The target is small ribosomal subunit protein bS16, from Bacteria candidate phyla.

Target sequence: MLRIRLTRVGKRNNSHFRVVVAEHSRPVKGKFLELLGTYNPIKKDIVLNKERIAHWISNGAAPSQTVARLLKNNGMEGMEKFIKHVTFTKKTEEAAA

Starting minibinder sequence: DMTINEFYDEIYEAYDKKLSKEELFKIFLNFFNKQVKKGKYDESLKFMFMMIEEDPDIFDYAFENIDKFSKKGRKKFLELYKEYVLEQ

Computed backbone of the complex, before any changes:
Amino acid sequence: MLRIRLTRVGKRNNSHFRVVVAEHSRPVKGKFLELLGTYNPIKKDIVLNKERIAHWISNGAAPSQTVARLLKNNGMEGMEKFIKHVTFTKKTEEAAA
Amino acid sequence: DMTINEFYDEIYEAYDKKLSKEELFKIFLNFFNKQVKKGKYDESLKFMFMMIEEDPDIFDYAFENIDKFSKKGRKKFLELYKEYVLEQ
């Protein structure tokens, strides 16, 4: 099964994440099929190839809940179904608040 | 004592060796409580949190064992959960 997930990269004082599509059971530093973006949670820097991510999702790849939250917060719709702890859509969140 | 890179090296090695979620959680817990106690919890704690969030089995195990955190560690872990999971 293919997953879209974060993998840690970088040097000791400059760690960040890559967003990749890879086989579910692969180690983080192992093989991946495509690089889909980068994320630095400290600097809050993010780069996402939303078209390629949407392509993989439409073909059955599942984003991790972390990736789904990042995609949602950066303008991709339809990610709520991948996020276990939050109700769907902004409208549902606003109604619950 | 240990840097964020030492945590990542240890946890990735443990993952490569297919250690159990219990063992992975113990590695995380040891580093997390230590960093919270030292007051160096901003950057390294965020990376530690994101690392285990990527694995739902470990993440759920952490909530099942929330009492294993130190008092300050528990508070910080739940703050990160609220920040990155609930409130994004």

All structures and binding outcomes here were computed by a model, and none was measured.

The first variant changed the binder's Y to K at position 15 and F to V at position 47, and predicted binding was weaker than for the starting design. Y15, in helix 1, had rested against target P27, while F47, in helix 3, had nestled among target S15, H16, F17, P41 and I42. The variant could not be placed reliably. Valine probably covered less of that largely nonpolar patch, but either substitution could have been responsible.

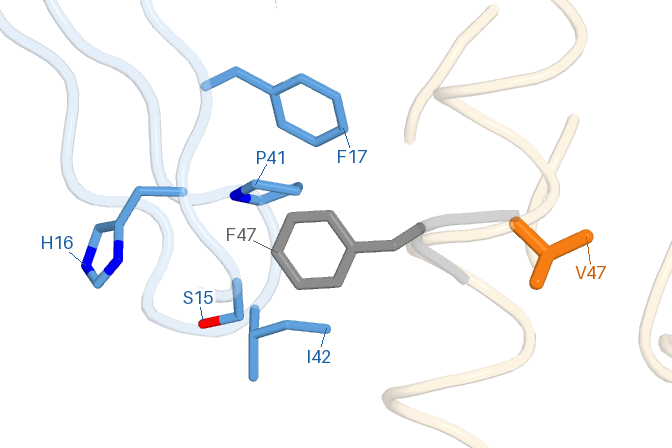
F to V at position 47 near target F17, P41 and I42, with the old side chain gray, the new one orange and target residues blue. Each close-up shows one of several predicted models, with close polar atoms joined by dashes; the description keeps to bonds found in a majority of the models.

With Y to W at position 81, in helix 5, predicted affinity decreased. The tyrosine had only grazed target H85, and the tryptophan variant had no dependable bound structure. The larger ring may have been hard to accommodate, though so light a contact explains little.

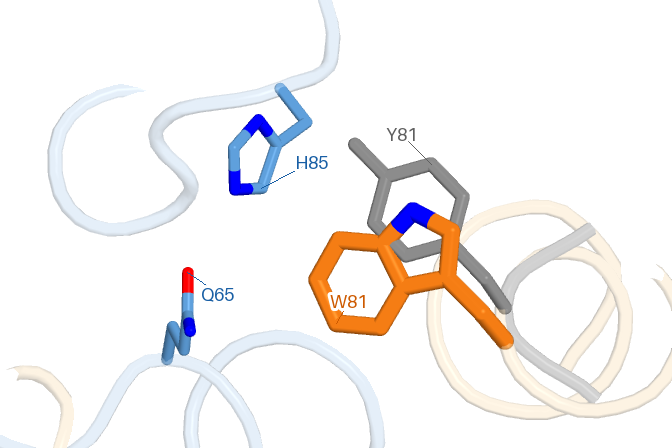
Y to W at position 81, overlaid on the earlier design's pose, with target Q65 and H85.

Changing Y to F at position 81 was predicted to diminish binding sharply. This removed only the hydroxyl from the ring beside target H85, yet the binder's placement became uncertain. Since tryptophan also lacks that hydroxyl, the group may have mattered, but no modelled contact showed how.

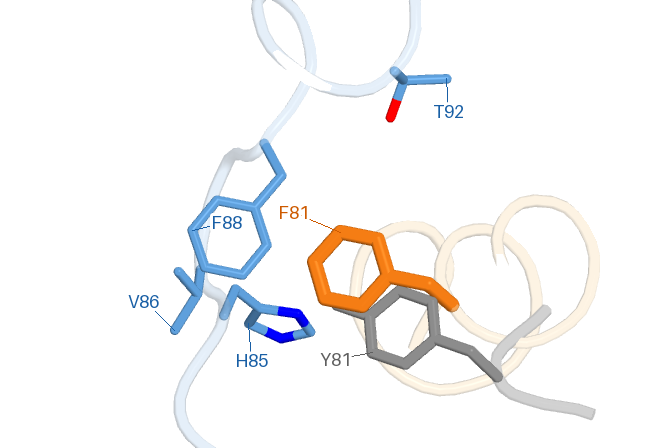
Y to F at position 81, with target H85, V86, F88 and T92.

A variant pairing E to A at position 54 with L to V at position 86 was expected to be a much weaker binder. E54, in helix 3, had lain against target L6 and hydrogen-bonded to target S64, whereas L86, in helix 5, had merely brushed target H85 and V86. No convincing complex emerged. Alanine's side chain cannot form that hydrogen bond, making position 54 the likelier cause, though it was not tested alone.

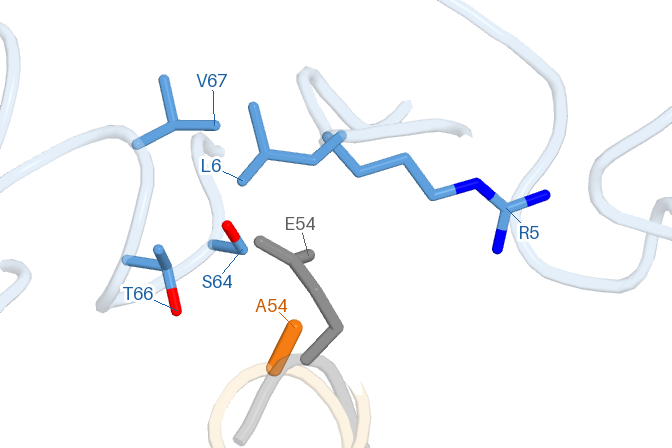
E to A at position 54, overlaid on the earlier design's pose, with target L6, S64 and T66.

Y to S at position 8 together with E to L at position 53 was predicted to boost binding. In helix 1, S8 hydrogen-bonded to target R8, where tyrosine had simply packed. In helix 3, E53 had contacted target T66 and formed a salt bridge with target R69; L53 instead hydrogen-bonded through its backbone to target Q65 and T66. Binder I4, D9 and D16 also gained contacts with target R8, K29 and V28, respectively, suggesting that helix 1 had settled in better. This variant replaced the starting design as the running best.

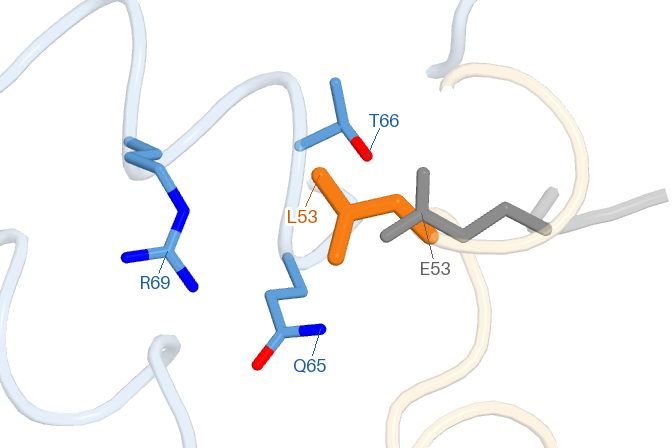
E to L at position 53, with target Q65, T66 and R69.

Predicted affinity was about the same after D to N at position 60 and Q to Y at position 88, so neither was kept. In helix 4, D60's salt bridge to target K84 gave way to a glancing contact with target V86. At the binder's C terminus, Y88 still leaned on target N73 but lacked glutamine's hydrogen bond. New packing between binder Y81 and target F88 may have offset these losses.

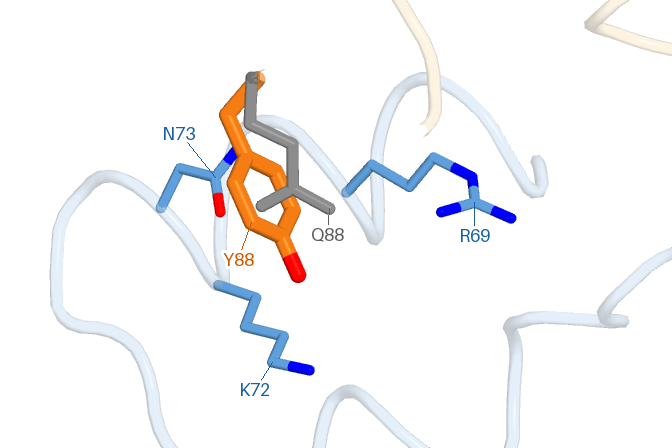
Q to Y at position 88, with target R69, K72 and N73.

Combining D to N at position 9 with L to D at position 53 weakened predicted binding. In helix 1, the salt bridge from D9 to target K29 became a hydrogen bond. D53 bonded to target Q65 and T66 and paired with target R69, but the binder shifted, separating its E83 from target K44 and its Y84 from target P41. The local gains apparently did not repay the losses elsewhere.

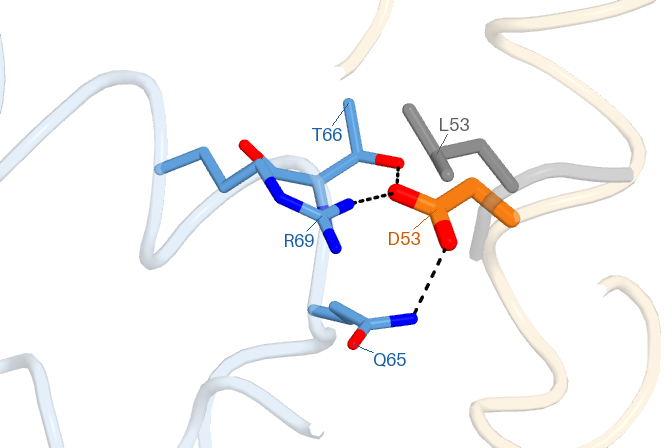
L to D at position 53, with target Q65, T66 and R69.

The substitution K to S at position 82 left predicted binding essentially unchanged. Neither residue at this helix 5 site touched the target consistently, which probably explains the tolerance. Elsewhere, binder M2 met target R12, and binder E54 lost a backbone hydrogen bond to target T66. The running best kept its lysine.

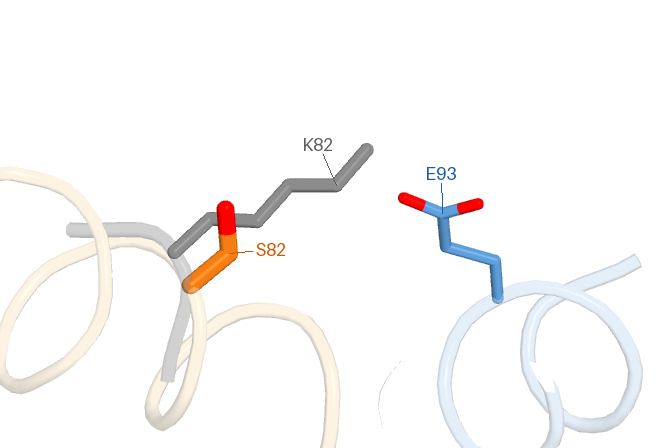
K to S at position 82, with target E93.

For E to K at position 54, predicted affinity decreased steeply. The glutamate had hydrogen-bonded to target S64 and the backbone of target L6, while fitting against target L6 and T66. Lysine is longer, oppositely charged and unable to accept hydrogen bonds with its ammonium group, so it probably could not fill that role. No reliable binding mode was found.

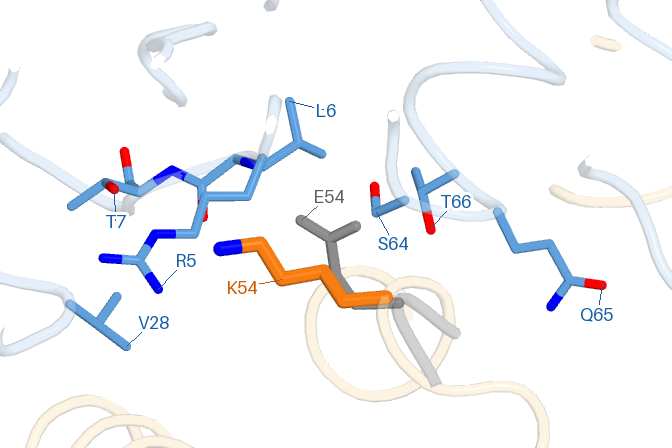
E to K at position 54, overlaid on the earlier design's pose, with target R5, L6, S64 and T66.

Changing K to H at position 82 made little difference to predicted affinity and was not carried forward. Like lysine and serine, histidine found no lasting partner on the target. Binder Y81 lost its contact with target V86, at no evident cost.

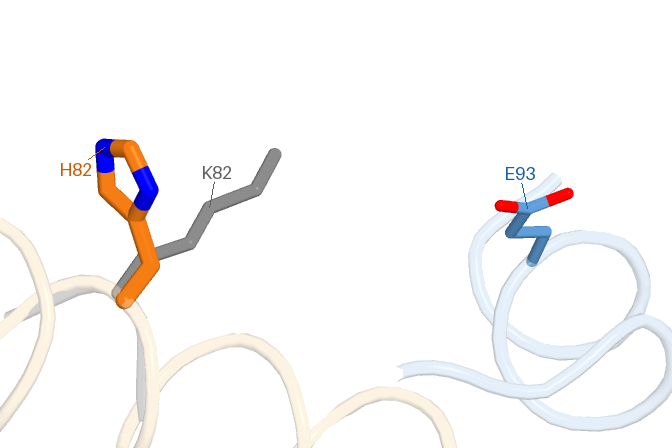
K to H at position 82, with target E93.

With D to V at position 9 and L to H at position 78, predicted binding was far weaker. D9 had paired with target K29, and L78, in helix 5, had sat against target A96. The variant had no trustworthy placement. Removing a complementary charge and making a nonpolar contact more polar could both have hurt, and their shares could not be separated.

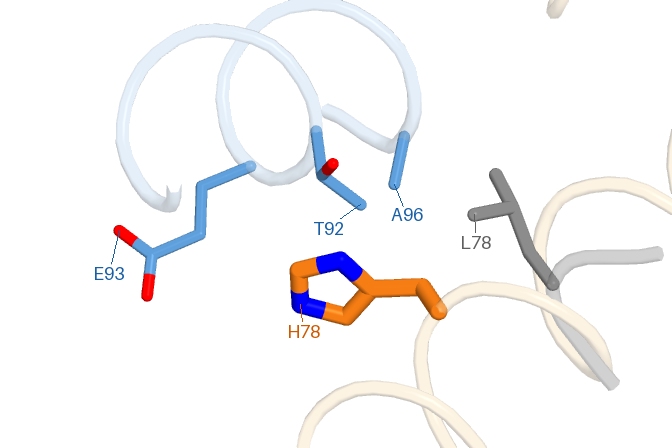
L to H at position 78, with target T92, E93 and A96.

On its own, L to V at position 53 was predicted to diminish binding greatly. L53 had used its backbone to hydrogen-bond with target Q65 and T66, and the valine variant did not dock convincingly. Valine, like the aspartate tried earlier, suits helices less well than leucine, so it may have disturbed the geometry those bonds needed.

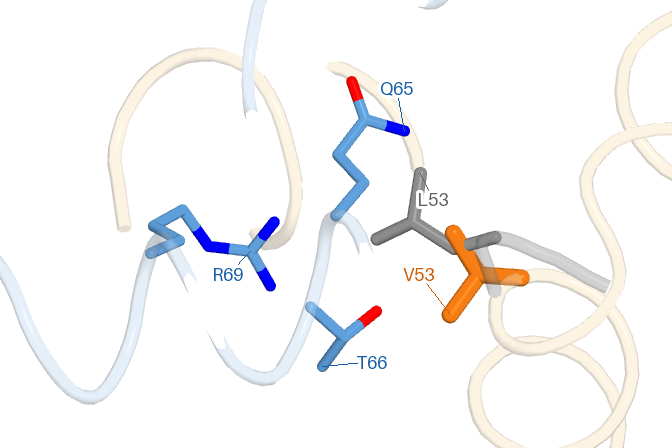
L to V at position 53, with target Q65, T66 and R69.

F to S at position 47 plus Y to H at position 81 gave a design expected to be a far weaker binder. In the running best, F47 had touched target R8, S15, H16, F17, P41 and I42, and Y81 had rested on target V86. The new complex was too uncertain to interpret. Small, polar serine plausibly left the broad patch unfilled, but position 81 had already proved sensitive by itself.

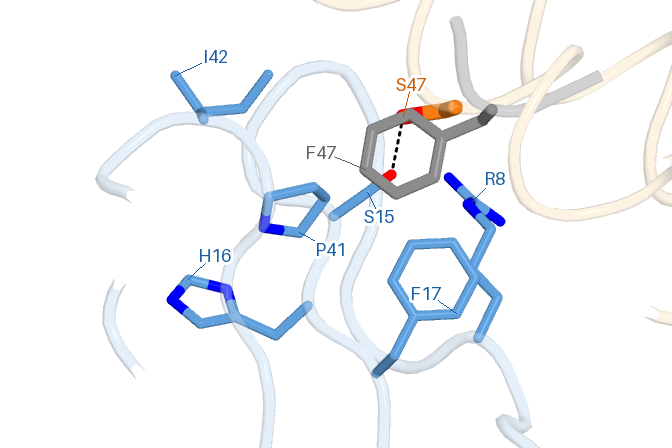
F to S at position 47, with target R8, F17, P41 and I42.

After F to H at position 59 and L to V at position 86, predicted binding held roughly steady, and the running best stayed. In helix 4, H59 only skimmed target V86, where phenylalanine had packed, and binder position 86 had no stable contact either way. Binder Y81 gained target F88, while L53, E54 and D60 on the binder each lost an interaction. Valine's apparent harmlessness here pointed again to position 54 in the earlier pairing.

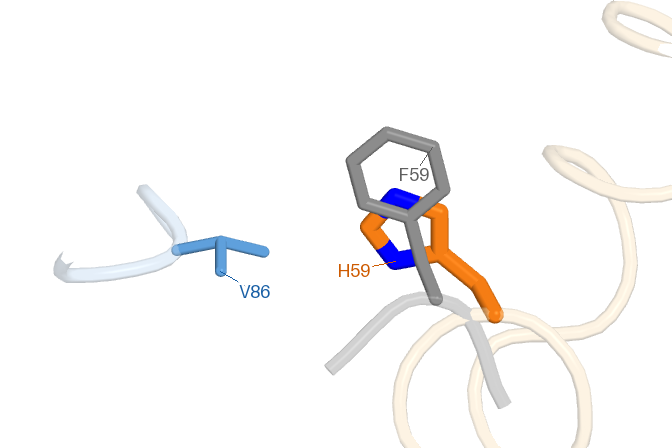
F to H at position 59, with target V86.

When Y to W at position 15 accompanied L to K at position 53, predicted affinity decreased drastically. Y15 had lain against target V28, and L53 had held target Q65 and T66 through its backbone. No credible bound arrangement remained. Lysine might have been repelled by nearby target R69, or tryptophan might have crowded the contact at helix 1.

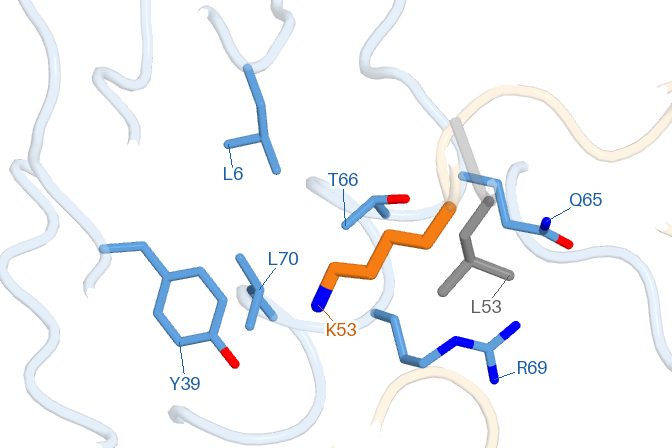
L to K at position 53, overlaid on the earlier design's pose, with target Q65, T66 and R69.

With S to F at position 8 and F to M at position 47, predicted binding was stronger. F8 traded serine's hydrogen bond for packing against target R8 and F17, both of which binder M51 stopped touching. Flexible, nonpolar M47 retained all of phenylalanine's partners except target R8. Binder M50 and E54 also gained backbone hydrogen bonds to target T66 and Q65, respectively. The two substitutions may have repacked the patch jointly, and both entered the running best.

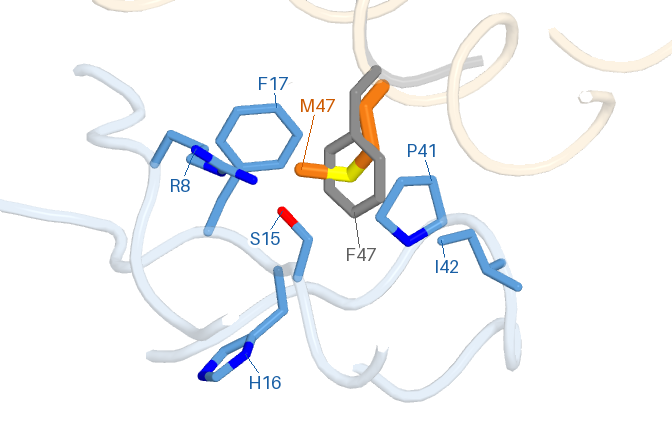
F to M at position 47, with target R8, F17, P41 and I42.

Y to D at position 12 alongside K to E at position 71 was predicted to diminish binding severely. Y12, in helix 1, had hydrogen-bonded to the backbone of target R8 and spread across target R8, V28 and K29. K71, in helix 5, had no regular partner. The variant could not be positioned with confidence. Short, charged aspartate could hardly replace the ring, making it the likelier cause, although the charge reversal may have contributed.

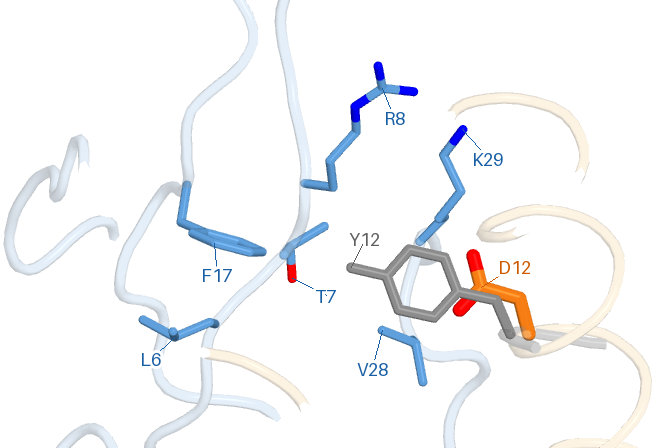
Y to D at position 12, overlaid on the earlier design's pose, with target R8, V28 and K29.

For D to L at position 60, predicted affinity increased. Leucine gave up the salt bridge to target K84 but stayed against that residue and also reached target V86, while binder E54 gained a hydrogen bond to target T66. Asparagine had removed the same charge in an earlier pair without benefit, so the gain probably came from added nonpolar contact. This substitution was kept.

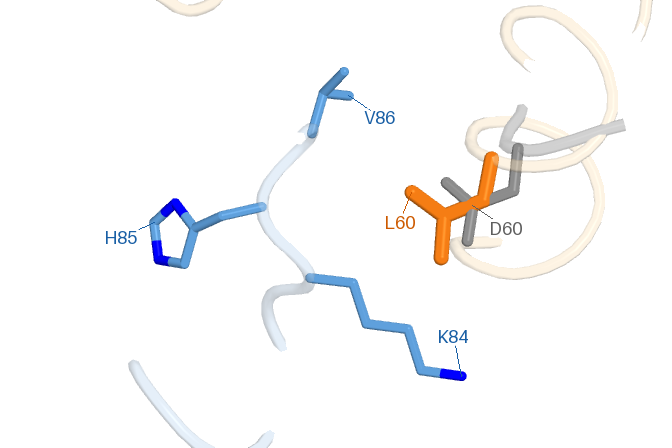
D to L at position 60, with target K84, H85 and V86.

That variant was the best overall and was expected to be a much stronger binder than the start. Its net substitutions were Y to F at position 8, F to M at position 47, E to L at position 53 and D to L at position 60.

Final sequence: DMTINEFFDEIYEAYDKKLSKEELFKIFLNFFNKQVKKGKYDESLKMMFMMILEDPDIFLYAFENIDKFSKKGRKKFLELYKEYVLEQ

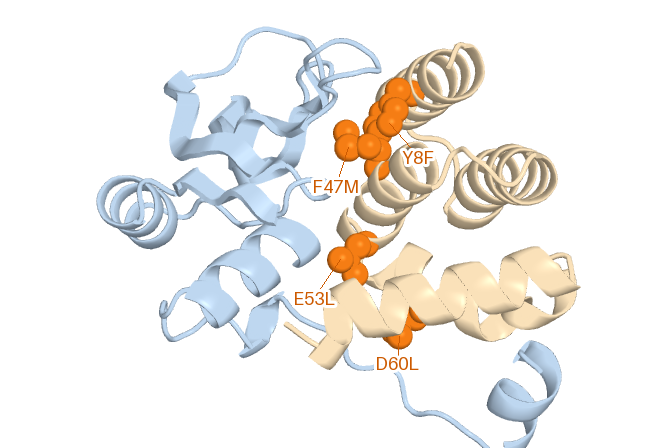
The whole final complex, with the target pale blue, the binder pale orange and side chains that differ from the start as orange spheres.

Against this target, the predictions favored nonpolar coverage of its F17, P41 and I42 patch by binder F8, M47 and M50, with binder Y12 spanning target R8, V28 and K29. They favored glutamate at position 54 to hydrogen-bond with target L6 and S64, and helix-friendly leucine at 53 beside target Q65 and T66. Along the target's stretch from K84 to A96, they favored packing from binder L60, L78 and Y81.

The predictions argued against lysine at binder position 54, valine at 53, and phenylalanine or tryptophan at 81. Paired substitutions also cast doubt on small residues at 47, alanine at 54, aspartate at 12, and aspartate or lysine at 53. Salt bridges to target R69 and K84 appeared dispensable, since designs with leucine in place of those acidic binder residues had stronger predicted binding.